Side-chain replacements in a nanobody against cyclic pyranopterin monophosphate synthase

The surface that this nanobody covered on cyclic pyranopterin monophosphate synthase consisted of an exposed beta strand and, beside it, two helical stretches joined by a loop. It offered backbone groups available for hydrogen bonding, several aliphatic side chains and an aspartate.

The target sequence was: MQPLRMIDVGDKPVTRRMARASGLIRAQPATIVRLAAGNLEKGDALTAAHFAGVMAAKQTSTLVPLCHPLPLDAVELALTICGPEYVSIEATVRATTRTGVEMEALCAVTAAALTIYDMCKSIDRTMSIESIRLEEKTGGIRGNFLRS

The starting nanobody was: EVQVVESGGGLVQPGGSLRLSCAASGFGDKYRKASIGWYRQAPGNQHERVAIIDSRGSTNYPDSVKGRFTISRDNAKNTGYLQMNSLKSEDTAVYYCATEVRNPRGFKVIYWGQGTQVTVSS

Structure prediction before any mutation:
Amino acid sequence: MQPLRMIDVGDKPVTRRMARASGLIRAQPATIVRLAAGNLEKGDALTAAHFAGVMAAKQTSTLVPLCHPLPLDAVELALTICGPEYVSIEATVRATTRTGVEMEALCAVTAAALTIYDMCKSIDRTMSIESIRLEEKTGGIRGNFLRS
Amino acid sequence: EVQVVESGGGLVQPGGSLRLSCAASGFGDKYRKASIGWYRQAPGNQHERVAIIDSRGSTNYPDSVKGRFTISRDNAKNTGYLQMNSLKSEDTAVYYCATEVRNPRGFKVIYWGQGTQVTVSS
Repeated sequence: MQPLRMIDVGDKPVTRRMARASGLIRAQPATIVRLAAGNLEKGDALTAAHFAGVMAAKQTSTLVPLCHPLPLDAVELALTICGPEYVSIEATVRATTRTGVEMEALCAVTAAALTIYDMCKSIDRTMSIESIRLEEKTGGIRGNFLRS
Repeated sequence: EVQVVESGGGLVQPGGSLRLSCAASGFGDKYRKASIGWYRQAPGNQHERVAIIDSRGSTNYPDSVKGRFTISRDNAKNTGYLQMNSLKSEDTAVYYCATEVRNPRGFKVIYWGQGTQVTVSS
């Protein structure tokens, strides 16, 4: 049985790295209307989700225990209401580091989706968080990735 | 209810032309402020944007279709159009229309159609 370990990245070059991740949260049309208006009982879910995603990217190593803590250069989220039934979430993370930032981008998307879920759950019990995935990464010595 | 519906797809020979339509309903006065985009997806590929026209009529195209595809809009009919000329086999895909507006709080809202098949074959 292999022991758990954090990979030693000390010999890797410091490079400019980017990762872009996406996901969506599907909800009933009436829920999407309330999201767009910002009039939920707990307040403005889309704004809260944006900040939750930014914070989660910064705290990724506290959630994913074998990830290295990384200083981030930028975290950008885009939340798009895709009528009538879902919100699309995209996160782009940039850093100048020895390892990639794909987990930070994925955590940002995930936390944004969870925040929407939490703030809407009293009016919509049928929501689903779907299709959380890496779309693109660049800057690693093993080459780039672009989802096809 | 807001809906976007594509039509005009079909089978065409290389070098031929098709005109796709994107009929929007439920937008009311907001349609004139929308951006309209056309996207395509062939099996196994990502969605590719092939045209966009903003509310002021400004257009943009990727190099793969520039000079062959023309996007236009008729705000009186709440309809966008994609004229596709000089079609090639690599243009074969399902074509989707997206109608994009900003809500009063500034968030992007996109409505997608279900898609229309375009097949270019000799």

All structures and outcomes described here came from computational predictions of the interface, and none was confirmed by experiment. Residues are numbered sequentially along each chain, without an antibody numbering scheme.

The starting binder made contact mainly through its third complementarity-determining loop, CDR3. Its Asn103, Arg105 and Phe107 faced the target's helices and their connecting loop, while its residues 108 to 111 ran along the target strand from Thr80 to Gly83. In the nanobody framework, Gln46 rested against target Arg147 and Ser148. Each mutant was built from and compared with the best design so far, called the template.

The first mutant combined R105F, K108I and V109L in CDR3 and was a poorer predicted binder. In the template, Arg105 formed a salt bridge with target Asp44 and hydrogen bonds to the backbone of Leu35 and Ala36, while binder Lys108 and Val109 lay against the strand. The mutant could not be placed reliably on the target. Phenylalanine cannot reproduce arginine's polar bonds, but any of the three replacements may have contributed.

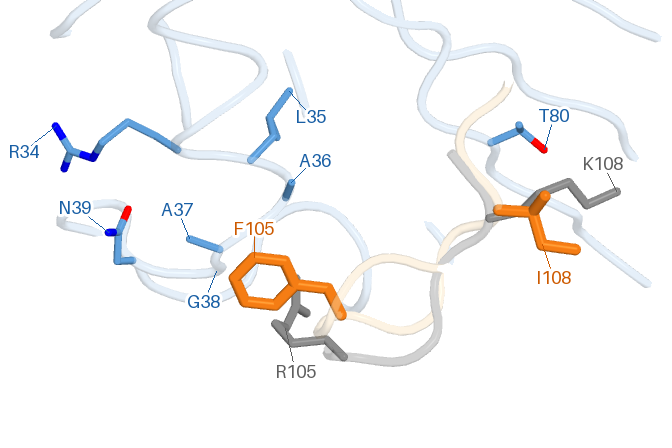
R105F and K108I are drawn on the template's pose near target Arg34 to Asn39 and Thr80, with old side chains gray, new ones orange and target residues blue. These views use one predicted model apiece and draw its polar contacts as dashes; the text goes by what most predictions agree on, which may be fewer bonds.

K30E, in the binder's CDR1, gave a comparable predicted binder, and the template was kept. Neither lysine nor glutamate made lasting contact with the target, which probably explains why reversing the charge mattered so little.

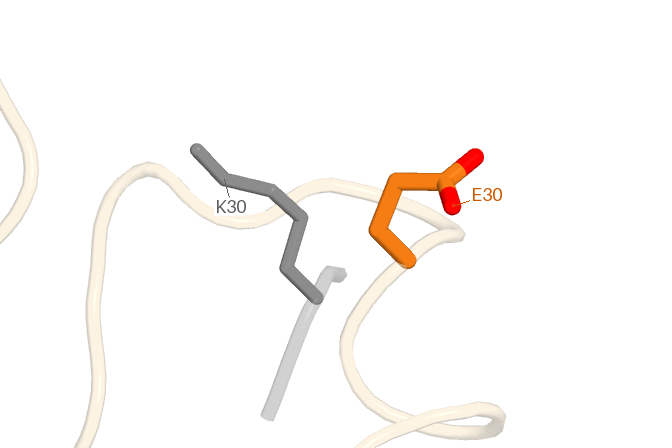
K30E is shown with no target residue near enough to draw.

The mutant carrying V109M and Y111W was a better predicted binder and became the template. Met109 kept valine's contact with target Ile81 and also reached Ala36, while Trp111 lay against target Gly83 as tyrosine had. Nearby, binder Arg105 gained a hydrogen bond to the backbone of target Ala37, and binder Phe107 reached target Leu79. Glycine leaves the backbone exposed, so a broader ring may cover it better, although this mutant did not separate the two replacements.

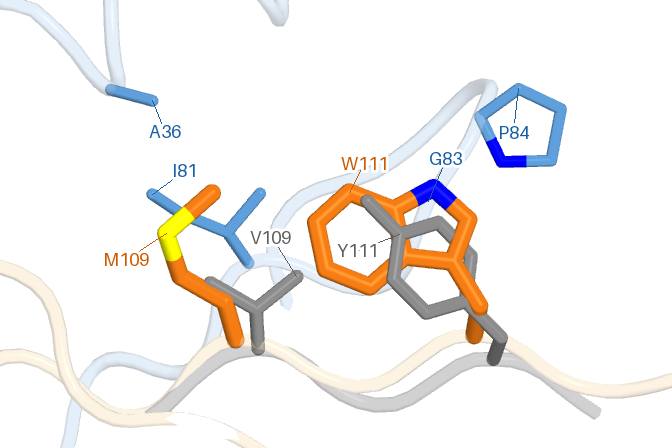
V109M and Y111W are shown with target Ala36, Ile81, Gly83 and Pro84.

Pairing F107Y with I110W produced a much poorer predicted binder. Phe107 had sat against target Leu46 and Leu79, and Ile110 had touched target Thr80 while pairing its backbone with Ile81 and Gly83. No dependable binding arrangement emerged for the mutant. A hydroxyl among leucines or a bulky ring on the paired strand could each have been responsible.

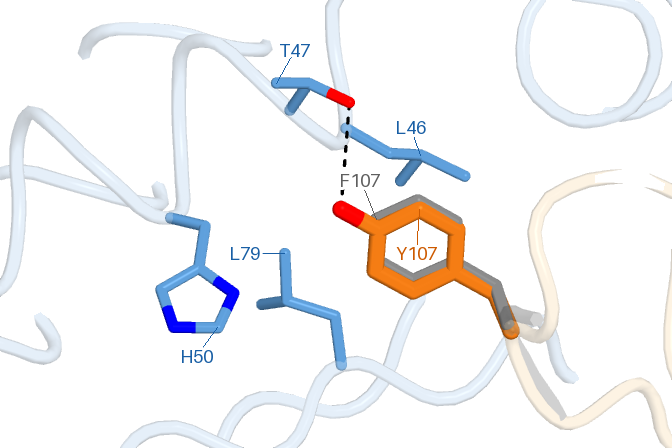
F107Y is shown with target Leu46, Thr47, His50 and Leu79.

R105L alone made a much poorer predicted binder. Arginine had bonded to the target backbone from Leu35 to Ala37 and paired its charge with Asp44. Leucine can do neither, and the nanobody's position became uncertain, suggesting that this template depended on a polar attachment in that region.

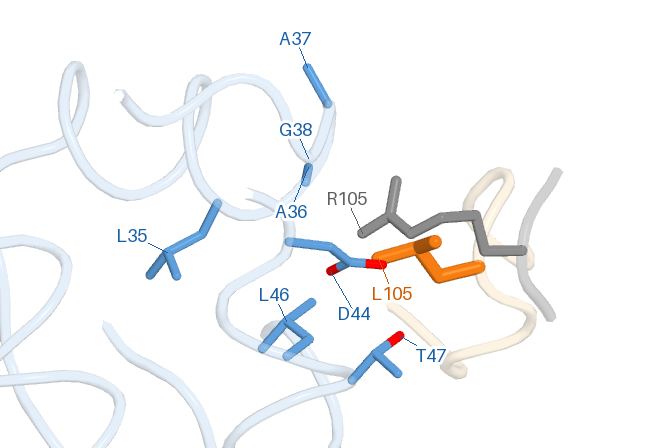
R105L is drawn on the template's pose near target Leu35 to Gly38 and Asp44.

With N103S, predicted binding was essentially unchanged, and the replacement was not kept. Asparagine had hydrogen-bonded to the backbone of target Ala36, whereas the shorter serine only grazed that residue. The bond therefore seemed to contribute little.

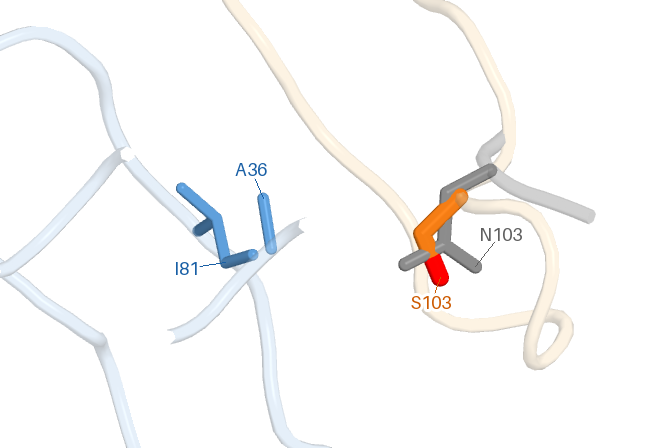
N103S is shown with target Ala36 and Ile81.

The next mutant, with N103W, F107M and W111N, was a far poorer predicted binder. It gave up the side chain that bonded to target Ala36, along with the rings that covered Leu46, Leu79 and Gly83, and it had no trustworthy placement. Since serine had been tolerated at binder position 103, added bulk there or lost aromatic packing elsewhere seemed likelier causes than the missing hydrogen bond.

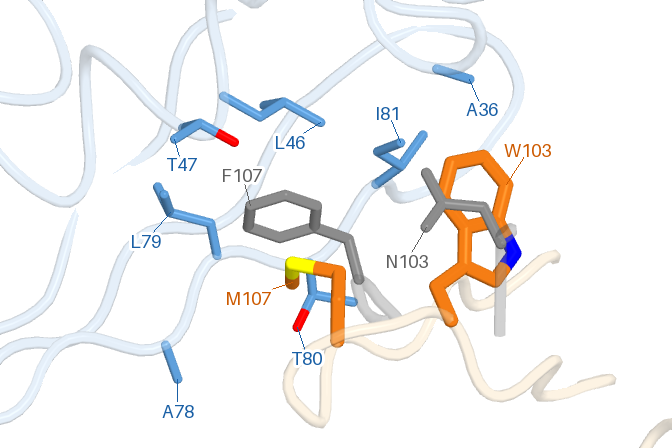
F107M and N103W are drawn on the template's pose near target Ala36, Leu46, Thr47 and Ala78 to Ile81.

R105G together with W111Y also gave a much poorer predicted binder. Glycine removed the side chain that had engaged target Asp44 and the nearby backbone, and tyrosine returned a smaller ring to the position facing Gly83. The modelled complex was too uncertain to show which loss mattered more.

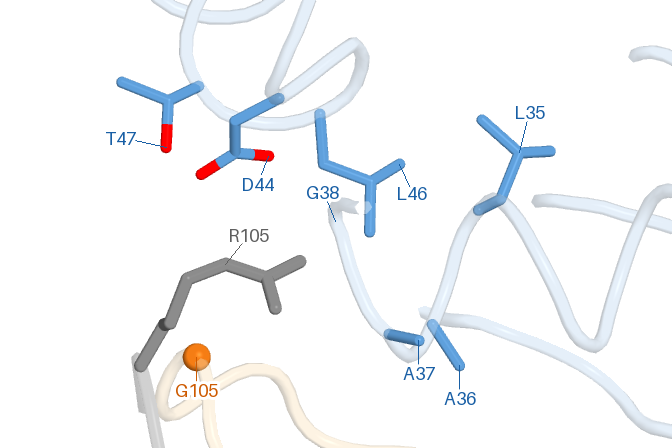
R105G is drawn on the template's pose near target Leu35 to Gly38 and Asp44.

R105K yielded a predicted binder on a par with the template, which stayed in place. Lysine lost arginine's hydrogen bonds and only brushed target Asp44 and Thr47, so the contacts did not explain the tolerance. Set beside the leucine result, it suggested that a positive charge near the aspartate might suffice in this template.

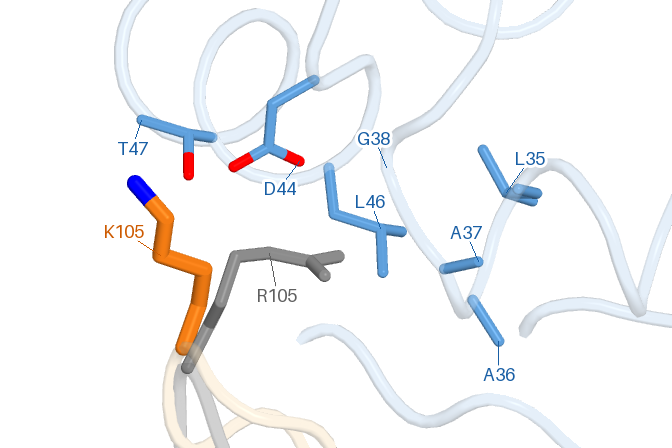
R105K is shown with target Leu35 to Gly38, Asp44, Leu46 and Thr47.

When R105K was joined by W111H, the mutant was a much poorer predicted binder. Arg105 had held target Asp44 and Trp111 had covered target Gly83, but now no convincing complex was found. Because lysine alone had been tolerated, the result pointed to the smaller, more polar histidine, at least when arginine was also absent.

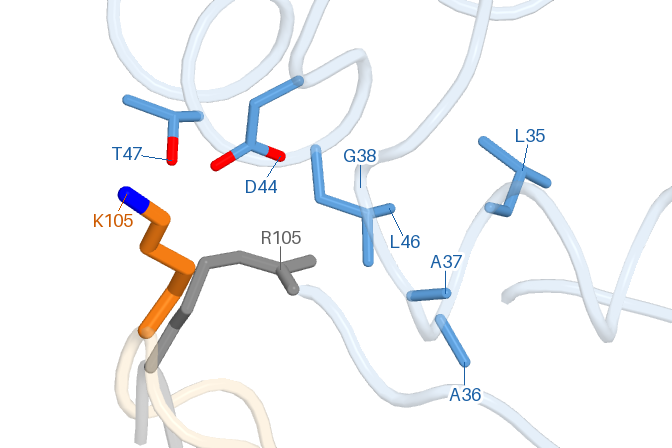
R105K is shown in this double mutant near target Leu35 to Gly38 and Asp44.

The combination of N103S, R105L and F107H was a better predicted binder, and all three replacements entered the template. Ser103 kept a hydrogen bond to the backbone of target Ala36. Leu105 traded arginine's polar bonds for packing against target Ala37, Gly38 and Asp44, and binder Pro104 also met Ala37. His107 lost phenylalanine's contact with target Leu79 but stayed against Leu46 and formed a hydrogen bond to Asp44.

The same leucine had been very costly alone. A plausible reading is that histidine took over as the aspartate's polar partner, freeing position 105 to pack. No mutant tested F107H by itself, so the gain belonged to the combination.

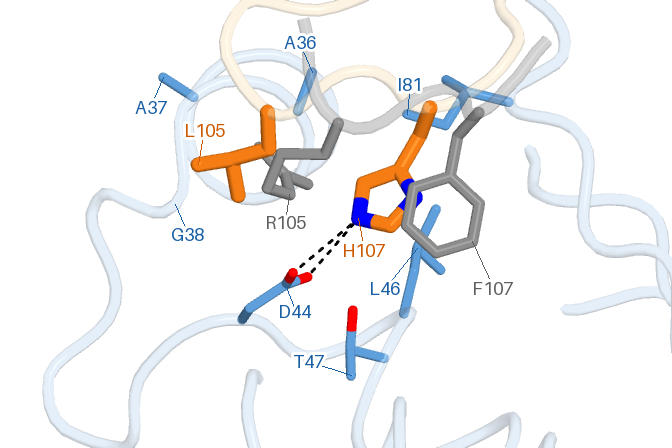
R105L and F107H are shown with target Ala36 to Gly38, Asp44, Leu46, Thr47 and Ile81.

M109V, a return to the starting residue, gave a better predicted binder and was carried forward. Valine touched target Ala36 and Ile81 just as methionine had. Binder Trp112, in the framework, gained a backbone hydrogen bond with target Gly83, although binder Ser103 and Leu105 loosened from target Ala36 and Ala37 respectively. Beta-branched valine favors an extended backbone and may have helped lengthen the strand pairing. The result also hinted that tryptophan had driven the earlier gain from V109M and Y111W.

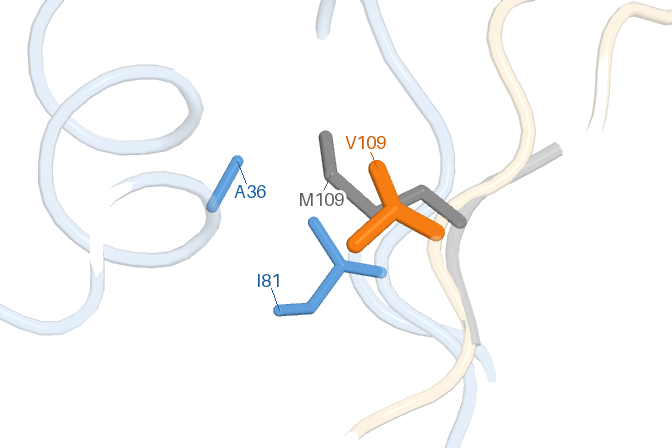
M109V is shown with target Ala36 and Ile81.

A mutant with S103N, L105G and H107F was a much poorer predicted binder. Asn103 regained its bond to target Ala36, and Phe107 lay against target Leu46, Thr47 and Leu79. However, Gly105 made no stable contact, binder Pro104 left target Ala37, and the hydrogen bond to Asp44 disappeared. Leaving the aspartate and its loop unattended probably outweighed the new contacts.

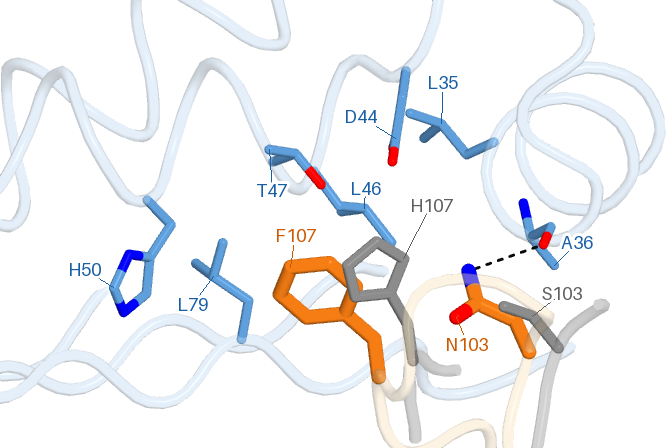
H107F and S103N are shown with target Leu35, Ala36, Asp44, Leu46, Thr47, His50 and Leu79.

P104I, V109K and W111S together made a far poorer predicted binder. The original residues had covered target Ala37, Ala36 and Ile81, with Trp111 by now spanning Gly83 and Pro84. The mutant's placement was unresolved. A charge in a nonpolar site, the loss of a large ring and a loop freed from proline's constraint were all possible causes.

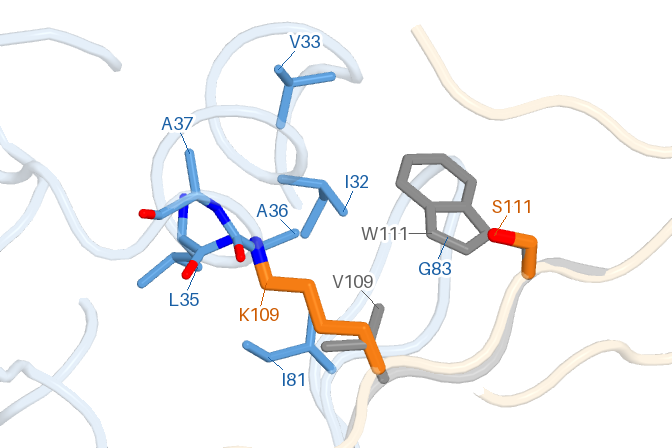
W111S and V109K are drawn on the template's pose near target Ile32, Val33, Leu35 to Ala37, Ile81 and Gly83.

The single replacement W111F produced a much poorer predicted binder. Phenylalanine still covered target Gly83 but no longer reached Pro84. Binder Trp112 lost its backbone bond to Gly83, and binder Val109 lost contact with target Ala36. New hydrogen bonds from binder Gln46 and Ser103 to target Arg147 and Ala36 did not compensate. Aromatic character alone was apparently insufficient, and tryptophan's larger ring may have steadied this end of the strand pairing.

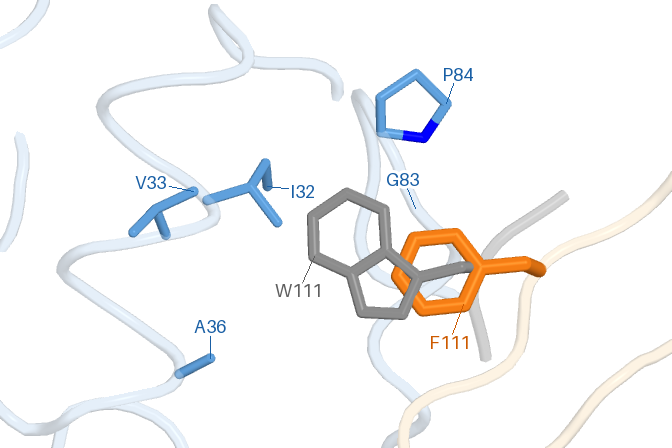
W111F is shown with target Ile32, Val33, Ala36, Gly83 and Pro84.

Combining H107R, I110M and W111L led to a much poorer predicted binder. These replacements altered the partner of target Asp44, a beta-branched residue paired with the target strand, and the ring over Gly83 and Pro84. Without a reliable model of the complex, their effects could not be separated.

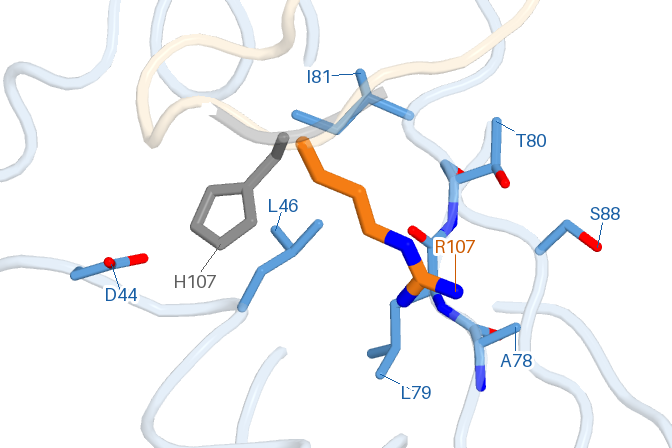
H107R is drawn on the template's pose near target Asp44, Leu46, Ala78 to Ile81 and Ser88.

V109L with I110V was a far poorer predicted binder. Leu109 still touched target Ala36 and Ile81, and Val110 kept both the contact with target Thr80 and the backbone bonds to Ile81 and Gly83. The contacts did not explain the drop, although the exact shape of these side chains may have mattered.

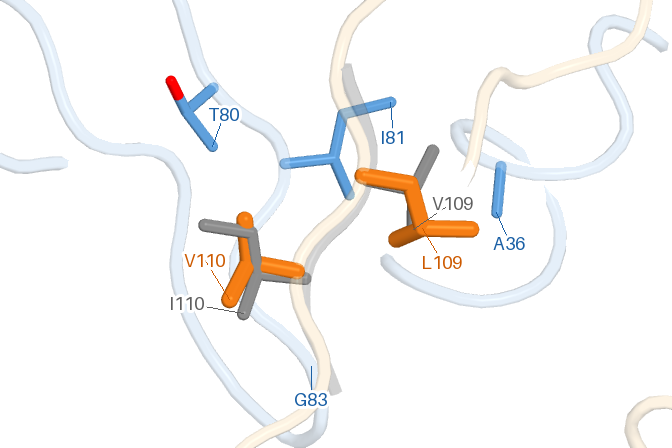
I110V and V109L are shown with target Ala36, Thr80, Ile81 and Gly83.

H107R by itself gave a much poorer predicted binder. Arginine replaced histidine's hydrogen bond to target Asp44 with a salt bridge, stayed against Leu46 and added a hydrogen bond to Thr47. Elsewhere, binder Trp111 reached target Val33, while binder Leu105 lost target Gly38. These mostly attractive contacts did not account for the outcome, but the long, flexible arginine may have fitted less well beside Leu105 than a compact ring.

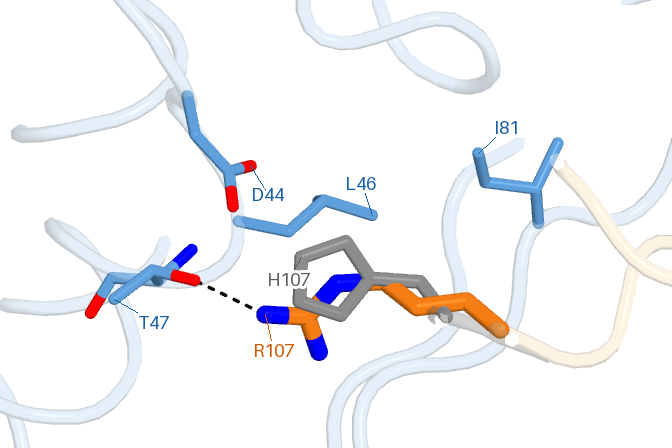
H107R is shown with target Asp44, Leu46, Thr47 and Ile81.

The best design overall was the template established by M109V. It differed from the start by N103S, R105L, F107H and Y111W, and it was a far better predicted binder with a confidently modelled interface.

Its sequence was: EVQVVESGGGLVQPGGSLRLSCAASGFGDKYRKASIGWYRQAPGNQHERVAIIDSRGSTNYPDSVKGRFTISRDNAKNTGYLQMNSLKSEDTAVYYCATEVRSPLGHKVIWWGQGTQVTVSS

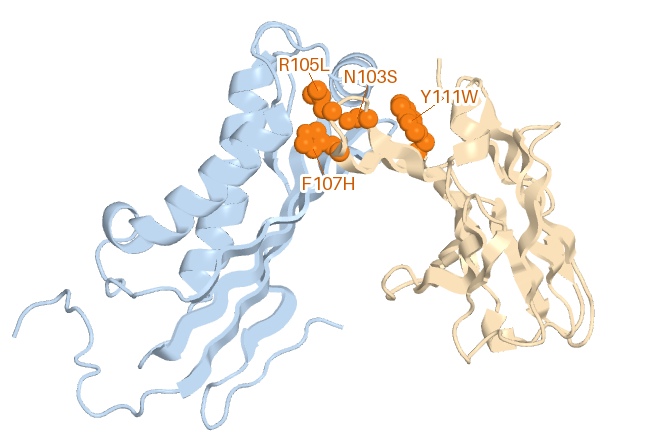
The whole final complex is shown with the target pale blue, the binder pale orange and the side chains that differ from the start as orange spheres.

Against this target, the predictions favored a CDR3 that paired with the exposed strand, using the backbones of binder Lys108, Ile110 and the adjoining Trp112 to bond with target Ile81 and Gly83. Along that stretch they favored beta-branched Val109 against target Ala36 and Ile81, Ile110 against Thr80, and the broad ring of Trp111 over Gly83 and Pro84.

Near the helices, the predictions favored a polar partner for target Asp44. Arginine or lysine at binder position 105 served alongside Phe107, but the preferred arrangement had His107 bonding to the aspartate while Leu105 packed against the target loop. Binder position 103 accepted either asparagine or serine. The changes to avoid for predicted binding were a smaller residue at 111, glycine at 105, arginine at 107 beside Leu105, joint reshaping of 109 and 110, and removal of the charge at 105 without another partner for target Asp44.